# Side-chain swaps in a minibinder against HdcB

The target was the HdcB protein of Fructilactobacillus fructivorans.

Target sequence: MHAKLSKFHGLQKALGSQFNQYLTTNLPKERVRGLLVDKSETKTSVLIITKTELLIFQDENQTFSHRSYPRNMIETMTFVSGVPNGALKFQIRNQKFNYQNIVYGRVYDFTQSVLKRGLTAAKYDNTIRGESNYLTNTDHGKEVDRLRVAMQNGKLSRYEYDDLNGSISKAGK

Starting binder sequence: SEERLEVVRIIINILLDVLENLDDPEIAKHVNEILKAMRREAKRYGIPERHYEPARRVIVRAARREGIKIN

Backbone model:
Amino acid sequence: MHAKLSKFHGLQKALGSQFNQYLTTNLPKERVRGLLVDKSETKTSVLIITKTELLIFQDENQTFSHRSYPRNMIETMTFVSGVPNGALKFQIRNQKFNYQNIVYGRVYDFTQSVLKRGLTAAKYDNTIRGESNYLTNTDHGKEVDRLRVAMQNGKLSRYEYDDLNGSISKAGK
Amino acid sequence: SEERLEVVRIIINILLDVLENLDDPEIAKHVNEILKAMRREAKRYGIPERHYEPARRVIVRAARREGIKIN
Repeated sequence: MHAKLSKFHGLQKALGSQFNQYLTTNLPKERVRGLLVDKSETKTSVLIITKTELLIFQDENQTFSHRSYPRNMIETMTFVSGVPNGALKFQIRNQKFNYQNIVYGRVYDFTQSVLKRGLTAAKYDNTIRGESNYLTNTDHGKEVDRLRVAMQNGKLSRYEYDDLNGSISKAGK
Repeated sequence: SEERLEVVRIIINILLDVLENLDDPEIAKHVNEILKAMRREAKRYGIPERHYEPARRVIVRAARREGIKIN
């Protein structure tokens, strides 16, 4: 197994030997920060996030390919942590990506790697400047931002927002 | 504790994902299983029901508005 993939235990079993070799041969130079595997009826996809890139590898009927996108081009990312399997959706410009059967990796951890480093440079530049350590300097800063946006978009009432913030504060005690 | 805070953070992010995706039939099909998983994780880490109940109430309210049957 390539040294950059050694921390992803069980990955070779999830991919098979030929696809794993293709992935190993074409890995980015940067450290792999997160990895997911999705399996549909017709293809297996591997999503890899680095500091600067999102890479998507695909095996469709033993035809292997991959594509790289600048990480800061990811405009949205939504997910459901799996029961029975996780799902992930995101958009880059006008292209939508929808992965409904995540069989390897933790979708929450992958999404946190993307969100922590920013969906766009502009969105995170203001937040990063205001905090010395985005996640560790506030008990609920990131969740509070998501909650606020949900309230602004009419998905939460102010009362629901306040209750949820209270849940975060109480859990930290 | 840090573990309890992390579980609550996970619960809040699950809530937000459900809210953002209730119009997706694949997400709507699994709302009851998601609620069950949230309760299971909270219980596993000793999170009192009152701490995750606000998240549960929001999911239930939003799902019912979309016509999803909640168990």

All structures and binding effects described here were predicted by computation, and none was measured experimentally.

## Helix 1 and its surroundings

The first design made the swaps Leu19Lys + Glu33Leu in the binder, and computed binding went down. Neither it nor the starting binder could be placed reliably on the target, so contacts offered no explanation. The starting binder remained the incumbent, the best design so far.

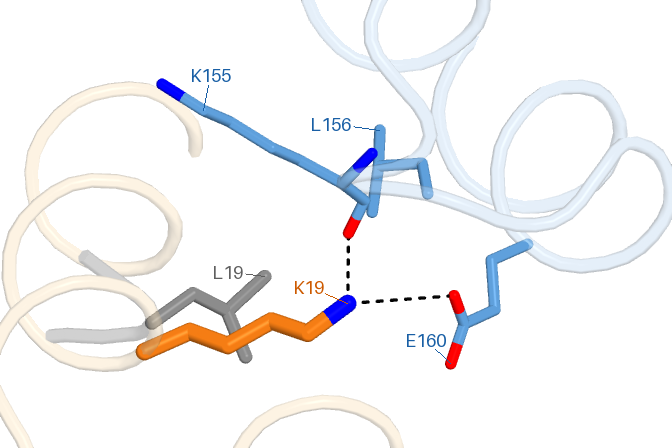
Leu19Lys is shown with target Lys155, Leu156 and Glu160, with the old side chain gray, the new one orange and target residues blue. These views use one predicted model apiece and draw its polar contacts as dashes; the text follows the consensus of the predictions, so the two can differ.

Ile12Val + Asn13Ser + Leu15Met, all in helix 1, raised computed binding and became the incumbent. The binder now took a defined position, with Val12 against target Leu147 and Ile168, Met15 against target Leu164, and Ser13 grazing target Glu143 and Arg146. A better fit to this hydrophobic patch probably anchored the helix, although no single swap could be credited.

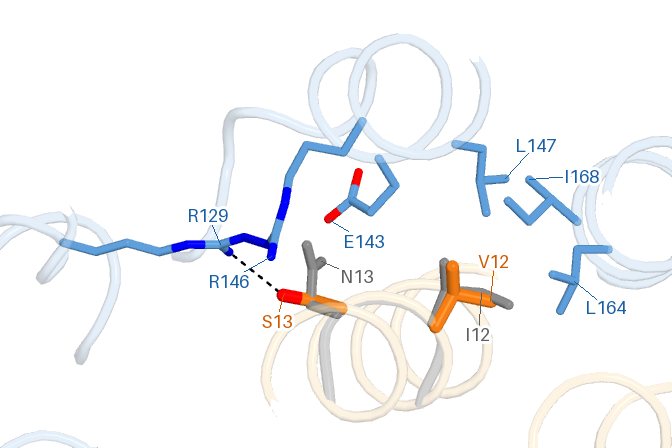
Ile12Val and Asn13Ser appear with target Glu143, Arg146, Leu147, Leu164 and Ile168.

Val12Tyr + Asp17Lys was expected to hurt binding, and it left the binder's placement uncertain again. A tyrosine ring may have been too large for the space beside target Leu147 and Ile168. Binder Asp17 had also formed salt bridges with target Lys116 and Arg146, both of which a lysine would tend to repel.

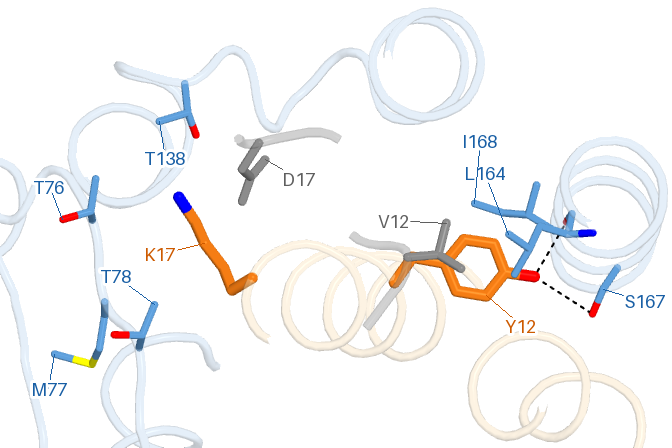
Val12Tyr and Asp17Lys are drawn with target Thr76, Met77, Thr78, Leu164 and Ile168.

With Leu19His + Val58Ile, computed binding fell sharply. In the incumbent, Leu19 had rested on target Lys155 and Leu156, and Val58 of helix 3 on target Leu156 and Glu160, whereas the variant had no dependable binding mode. Either a polar ring or an added methyl group could have disturbed this shared nonpolar contact.

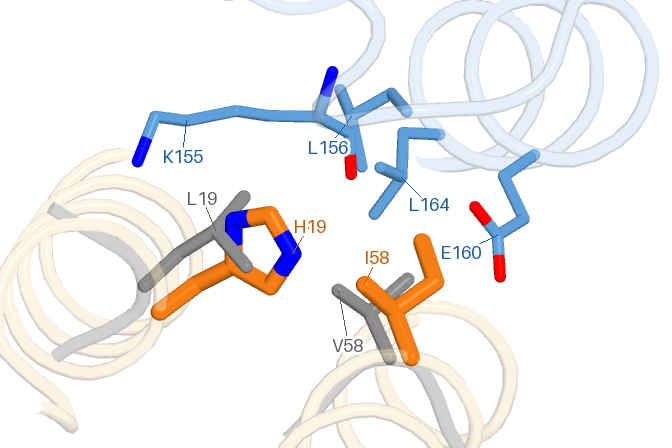
Leu19His and Val58Ile are shown beside target Lys155, Leu156, Glu160 and Leu164.

## Helix 2 and the start of helix 3

Glu33Arg + His51Leu was expected to help binding, and both swaps were carried forward. Binder position 33 had no stable partner before or after. Leu51 kept the backbone hydrogen bond to target Ser167 and the contact with target Lys170, and also reached target Ala171, whose methyl group suits an aliphatic neighbour. The binder shifted, and its Ser1 gained a hydrogen bond to that alanine, backbone to backbone.

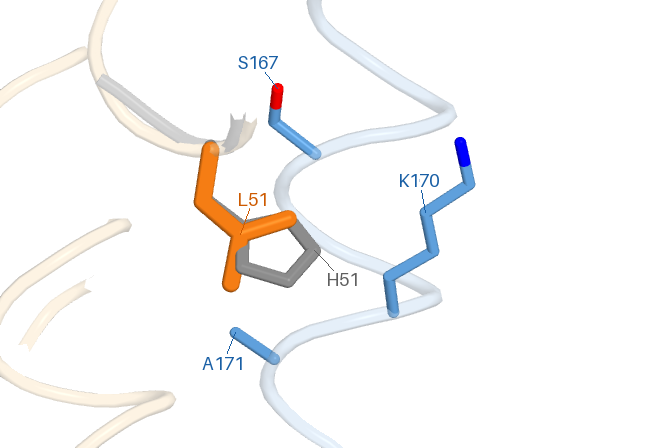
His51Leu appears with target Ser167, Lys170 and Ala171.

Ala37Lys + Ala55Arg sent computed binding far down, and no reliable complex emerged. Binder Ala37 had made no lasting contact, and Ala55 had only brushed target Leu164. A long, charged arginine beside that hydrophobic residue was a plausible cause, though the lysine may have contributed.

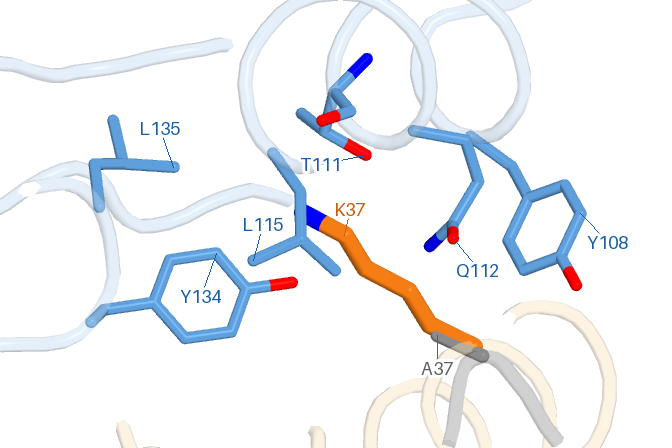
Ala37Lys is drawn with target Tyr108, Gln112, Leu115, Tyr134 and Leu135.

The design carrying Tyr45Trp + Leu51Ile lowered computed binding. Neither aromatic residue at binder position 45 engaged the target consistently. Ile51 still met target Ser167 and Lys170, but both it and binder Ser1 lost contact with target Ala171. Isoleucine branches closer to the backbone than leucine does, which may have limited its reach. A new salt bridge from binder Arg33 to target Asp125 apparently did not compensate.

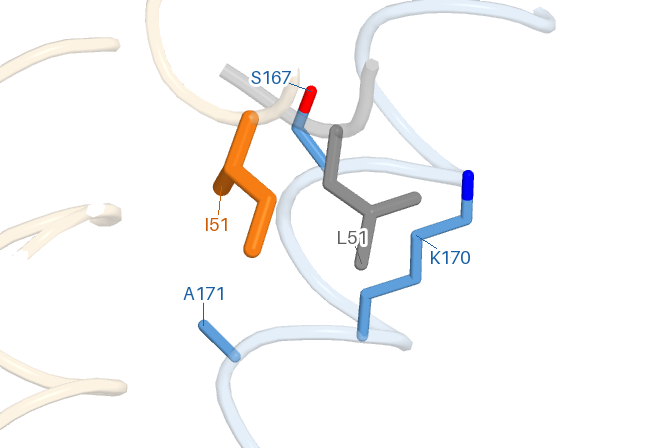
Leu51Ile is shown with target Ser167, Lys170 and Ala171.

Ala37Leu + Tyr45Trp left computed binding essentially unchanged, and the incumbent stayed. Leu37 met target Ala122, while Trp45 skimmed target Lys116. As the binder moved, its Glu6 paired with target Arg117, and its Ile14 and His30 reached target Leu119 and Ile128, respectively. These additional contacts brought no net predicted benefit.

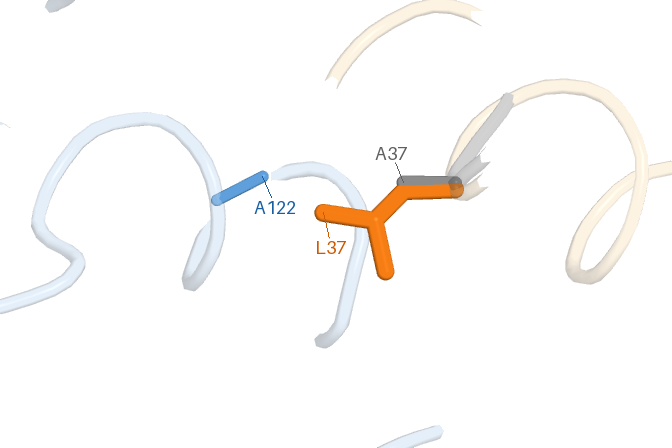
Ala37Leu appears beside target Ala122.

## The face formed by helices 1 and 2

After Glu6Arg + Met38Ile, computed binding went up, making this design the incumbent. The swapped residues explained little: Arg6 lost the glutamate's faint contact with target Leu119, and Ile38 gained only a faint one with target Ile128. The benefit may have come from an accompanying shift, which brought binder Ile27 onto target Leu119, binder Glu41 onto target Ile128, and binder Arg40 into a salt bridge with target Asp125.

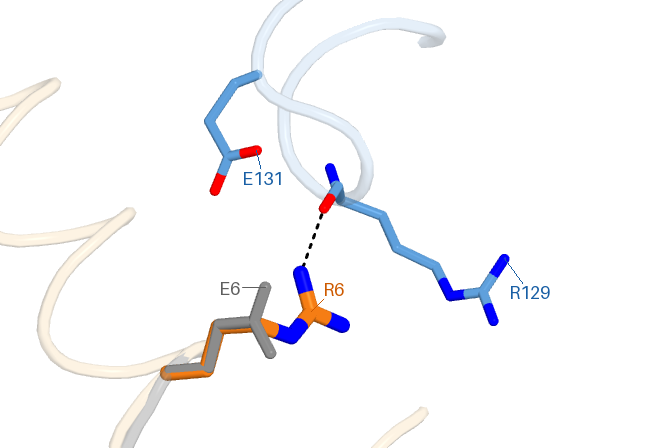
Glu6Arg is drawn with target Arg129 and Glu131.

Ile14Thr + Ile34Tyr produced a large rise in computed binding and was adopted. Both isoleucines had lain against target Tyr124, and Ile14 also against target Ile128. Now Thr14 hydrogen-bonded to the backbone of target Gly82, and Tyr34 lay on target Val80. A small hydroxyl side chain suits the accessible backbone of a glycine, while an aromatic ring can cover a valine.

The repositioned binder gave up the contacts recently gained by Ser1, Ile27 and Arg40. In exchange, its Ile10 met target Arg106, and its Arg6 formed a salt bridge with target Asp109, despite lying near the like charge of that target arginine. The two swaps thus appeared to favor a different target surface, although their contributions could not be separated.

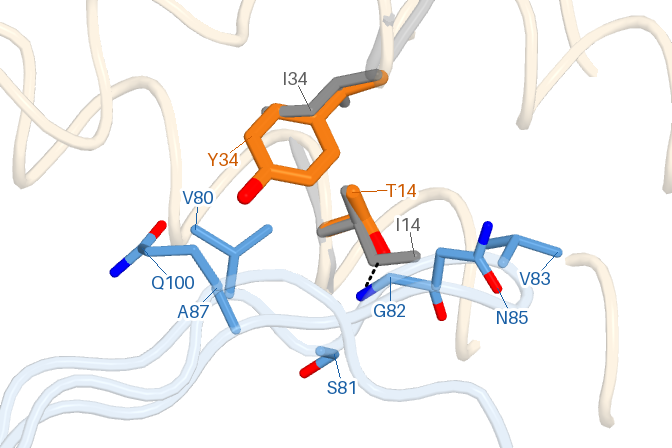
Ile14Thr and Ile34Tyr are shown with target Val80, Ser81, Gly82, Val83 and Gln100.

Glu26Asp + Arg33Asn was expected to hurt binding considerably. Asp26 kept the contact with target Gln100, adding a salt bridge to target Lys89 and a hydrogen bond to target Asn98. The shorter Asn33, however, lost the arginine's hydrogen bond to the backbone of target Gln100. Binder Arg6 also parted from target Asp109, and binder Ile10 and Ser13 from target Tyr108. Those losses seemingly outweighed the local gains.

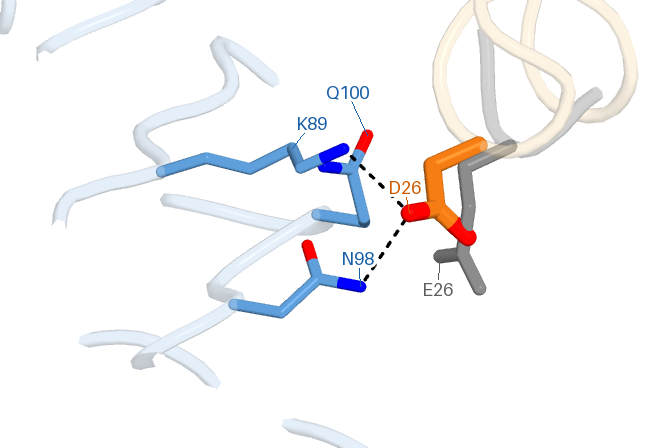
Glu26Asp appears with target Lys89, Asn98 and Gln100.

For Glu41Gln + Leu51Ile, computed binding dropped steeply. Glu41 had touched target Val83 and formed a salt bridge with target Arg106, whereas the neutral glutamine merely grazed target Glu131. Ile51 again missed target Ala171, and binder Arg6 lost its salt bridge. Each swap removed a contact, so both may have mattered.

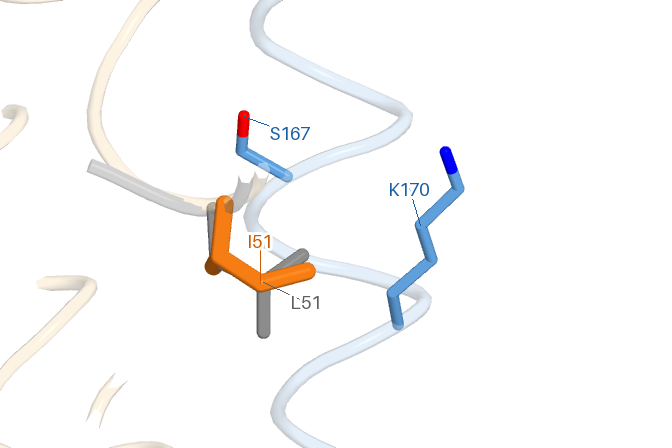
Leu51Ile is drawn beside target Ser167 and Lys170.

Glu3Ile + Tyr34Ile greatly reduced computed binding. Binder position 3 had no persistent contact in either form, but Ile34 lost the tyrosine's hold on target Val80. The binder shifted, separating its Arg6 from target Asp109 and its Ile10 from target Arg106. This suggested a need for the ring's reach, although an indirect effect of Ile3 remained possible.

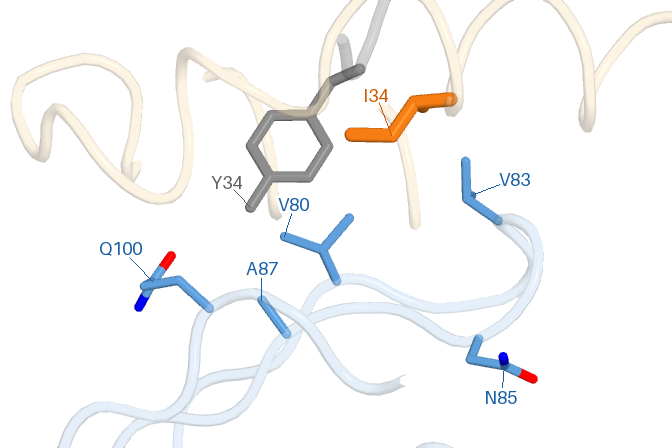
Tyr34Ile is shown with target Val80, Val83, Asn85, Ala87 and Gln100.

## The charged edges of the interface

Glu41Met + Arg57Tyr brought computed binding down. Met41 preserved the contact with target Val83 but could not pair with target Arg106, and Tyr57 traded a salt bridge to target Asp163 for packing against target Glu160. Binder Ser1 regained its bond to target Ala171, while binder Arg6 lost target Asp109. Packing appeared to be an inadequate substitute for these charge pairs.

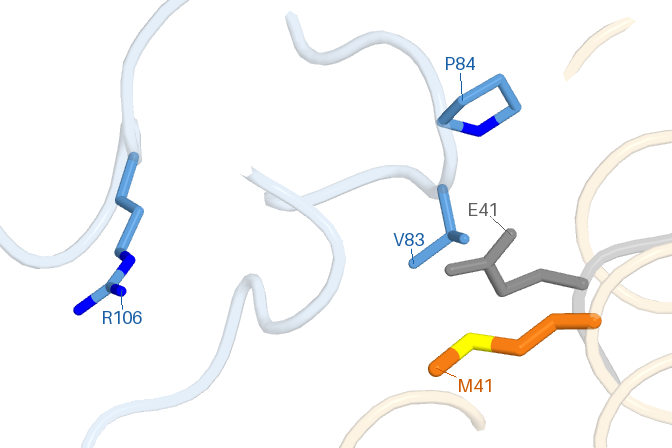
Glu41Met appears with target Val83, Pro84 and Arg106.

Arg6Gln + Arg50His was expected to hurt binding. Gln6 rested on target Leu135, removing the likely repulsion from target Arg106 but also the salt bridge to target Asp109. Binder position 50 made only marginal contact either way. Binder Tyr34 gained a hydrogen bond to target Gln100, but binder Ser13 lost one to target Ser81, consistent with a loosening of helix 1.

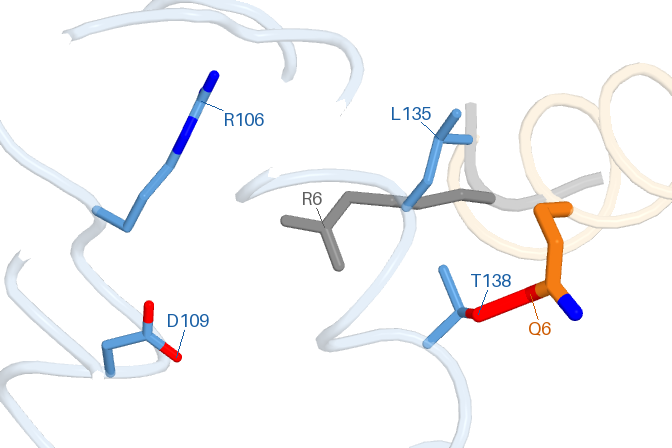
Arg6Gln is drawn with target Arg106, Asp109, Leu135 and Thr138.

With Ile10Val + Glu26Tyr, computed binding declined. The smaller Val10 met target Val83 and Tyr134 instead of target Arg106 and Tyr108, and Tyr26 met target Lys89 instead of target Gln100. Binder Arg6 and Arg9 lost their salt bridges to target Asp109 and Glu143, which may have cost more than the new contacts returned.

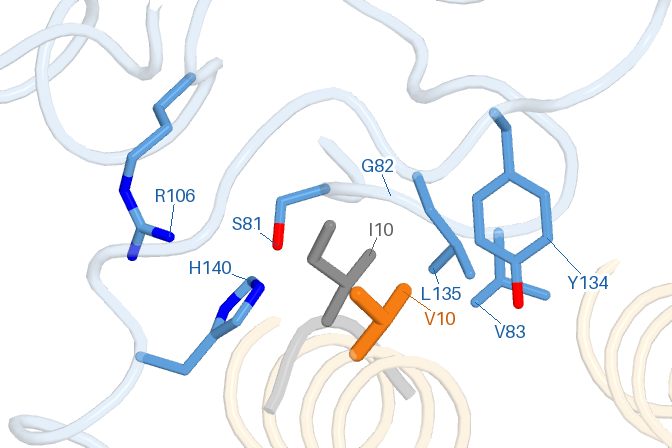
Ile10Val is shown with target Val83, Arg106, Tyr134 and His140.

## The interface as a whole

The best design was the incumbent established by Ile14Thr + Ile34Tyr, which also carried Glu6Arg + Ile12Val + Asn13Ser + Leu15Met + Glu33Arg + Met38Ile + His51Leu. Its computed binding was far above that of the starting binder, and its interface was predicted with confidence.

Final binder sequence: SEERLRVVRIIVSTMLDVLENLDDPEIAKHVNRYLKAIRREAKRYGIPERLYEPARRVIVRAARREGIKIN

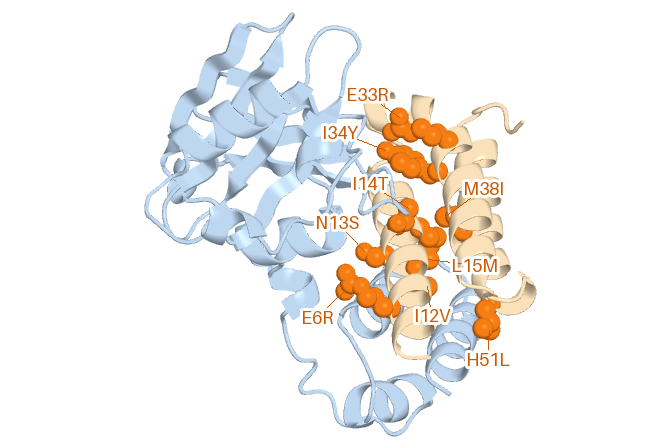
The final complex is shown with the target pale blue, the binder pale orange and side chains that differ from the start as orange spheres.

Because swaps always came in groups, preferences at single positions remained inferences. Against the target's Leu147, Leu156, Leu164, Ile168 and Ala171, the predictions favored moderately sized nonpolar side chains, supplied by binder Val12, Met15, Leu19, Leu51 and Val58. Along target Val80 to Gly82, they favored small hydroxyl residues at binder positions 13 and 14 and an aromatic ring at 34, with binder Ile10 covering target Arg106 and Tyr108 nearby. Around these patches they favored complementary charges: binder Asp17 and Glu41 opposite target Arg146 and Arg106, and binder Arg6, Arg9 and Arg57 opposite target Asp109, Glu143 and Asp163.

The predictions disfavored designs that put bulky or polar residues at binder positions 12, 19 or 55, placed isoleucine at 34 or 51, or neutralized or reversed the paired charges. They also disfavored several designs that gained a local contact while losing established ones along helix 1.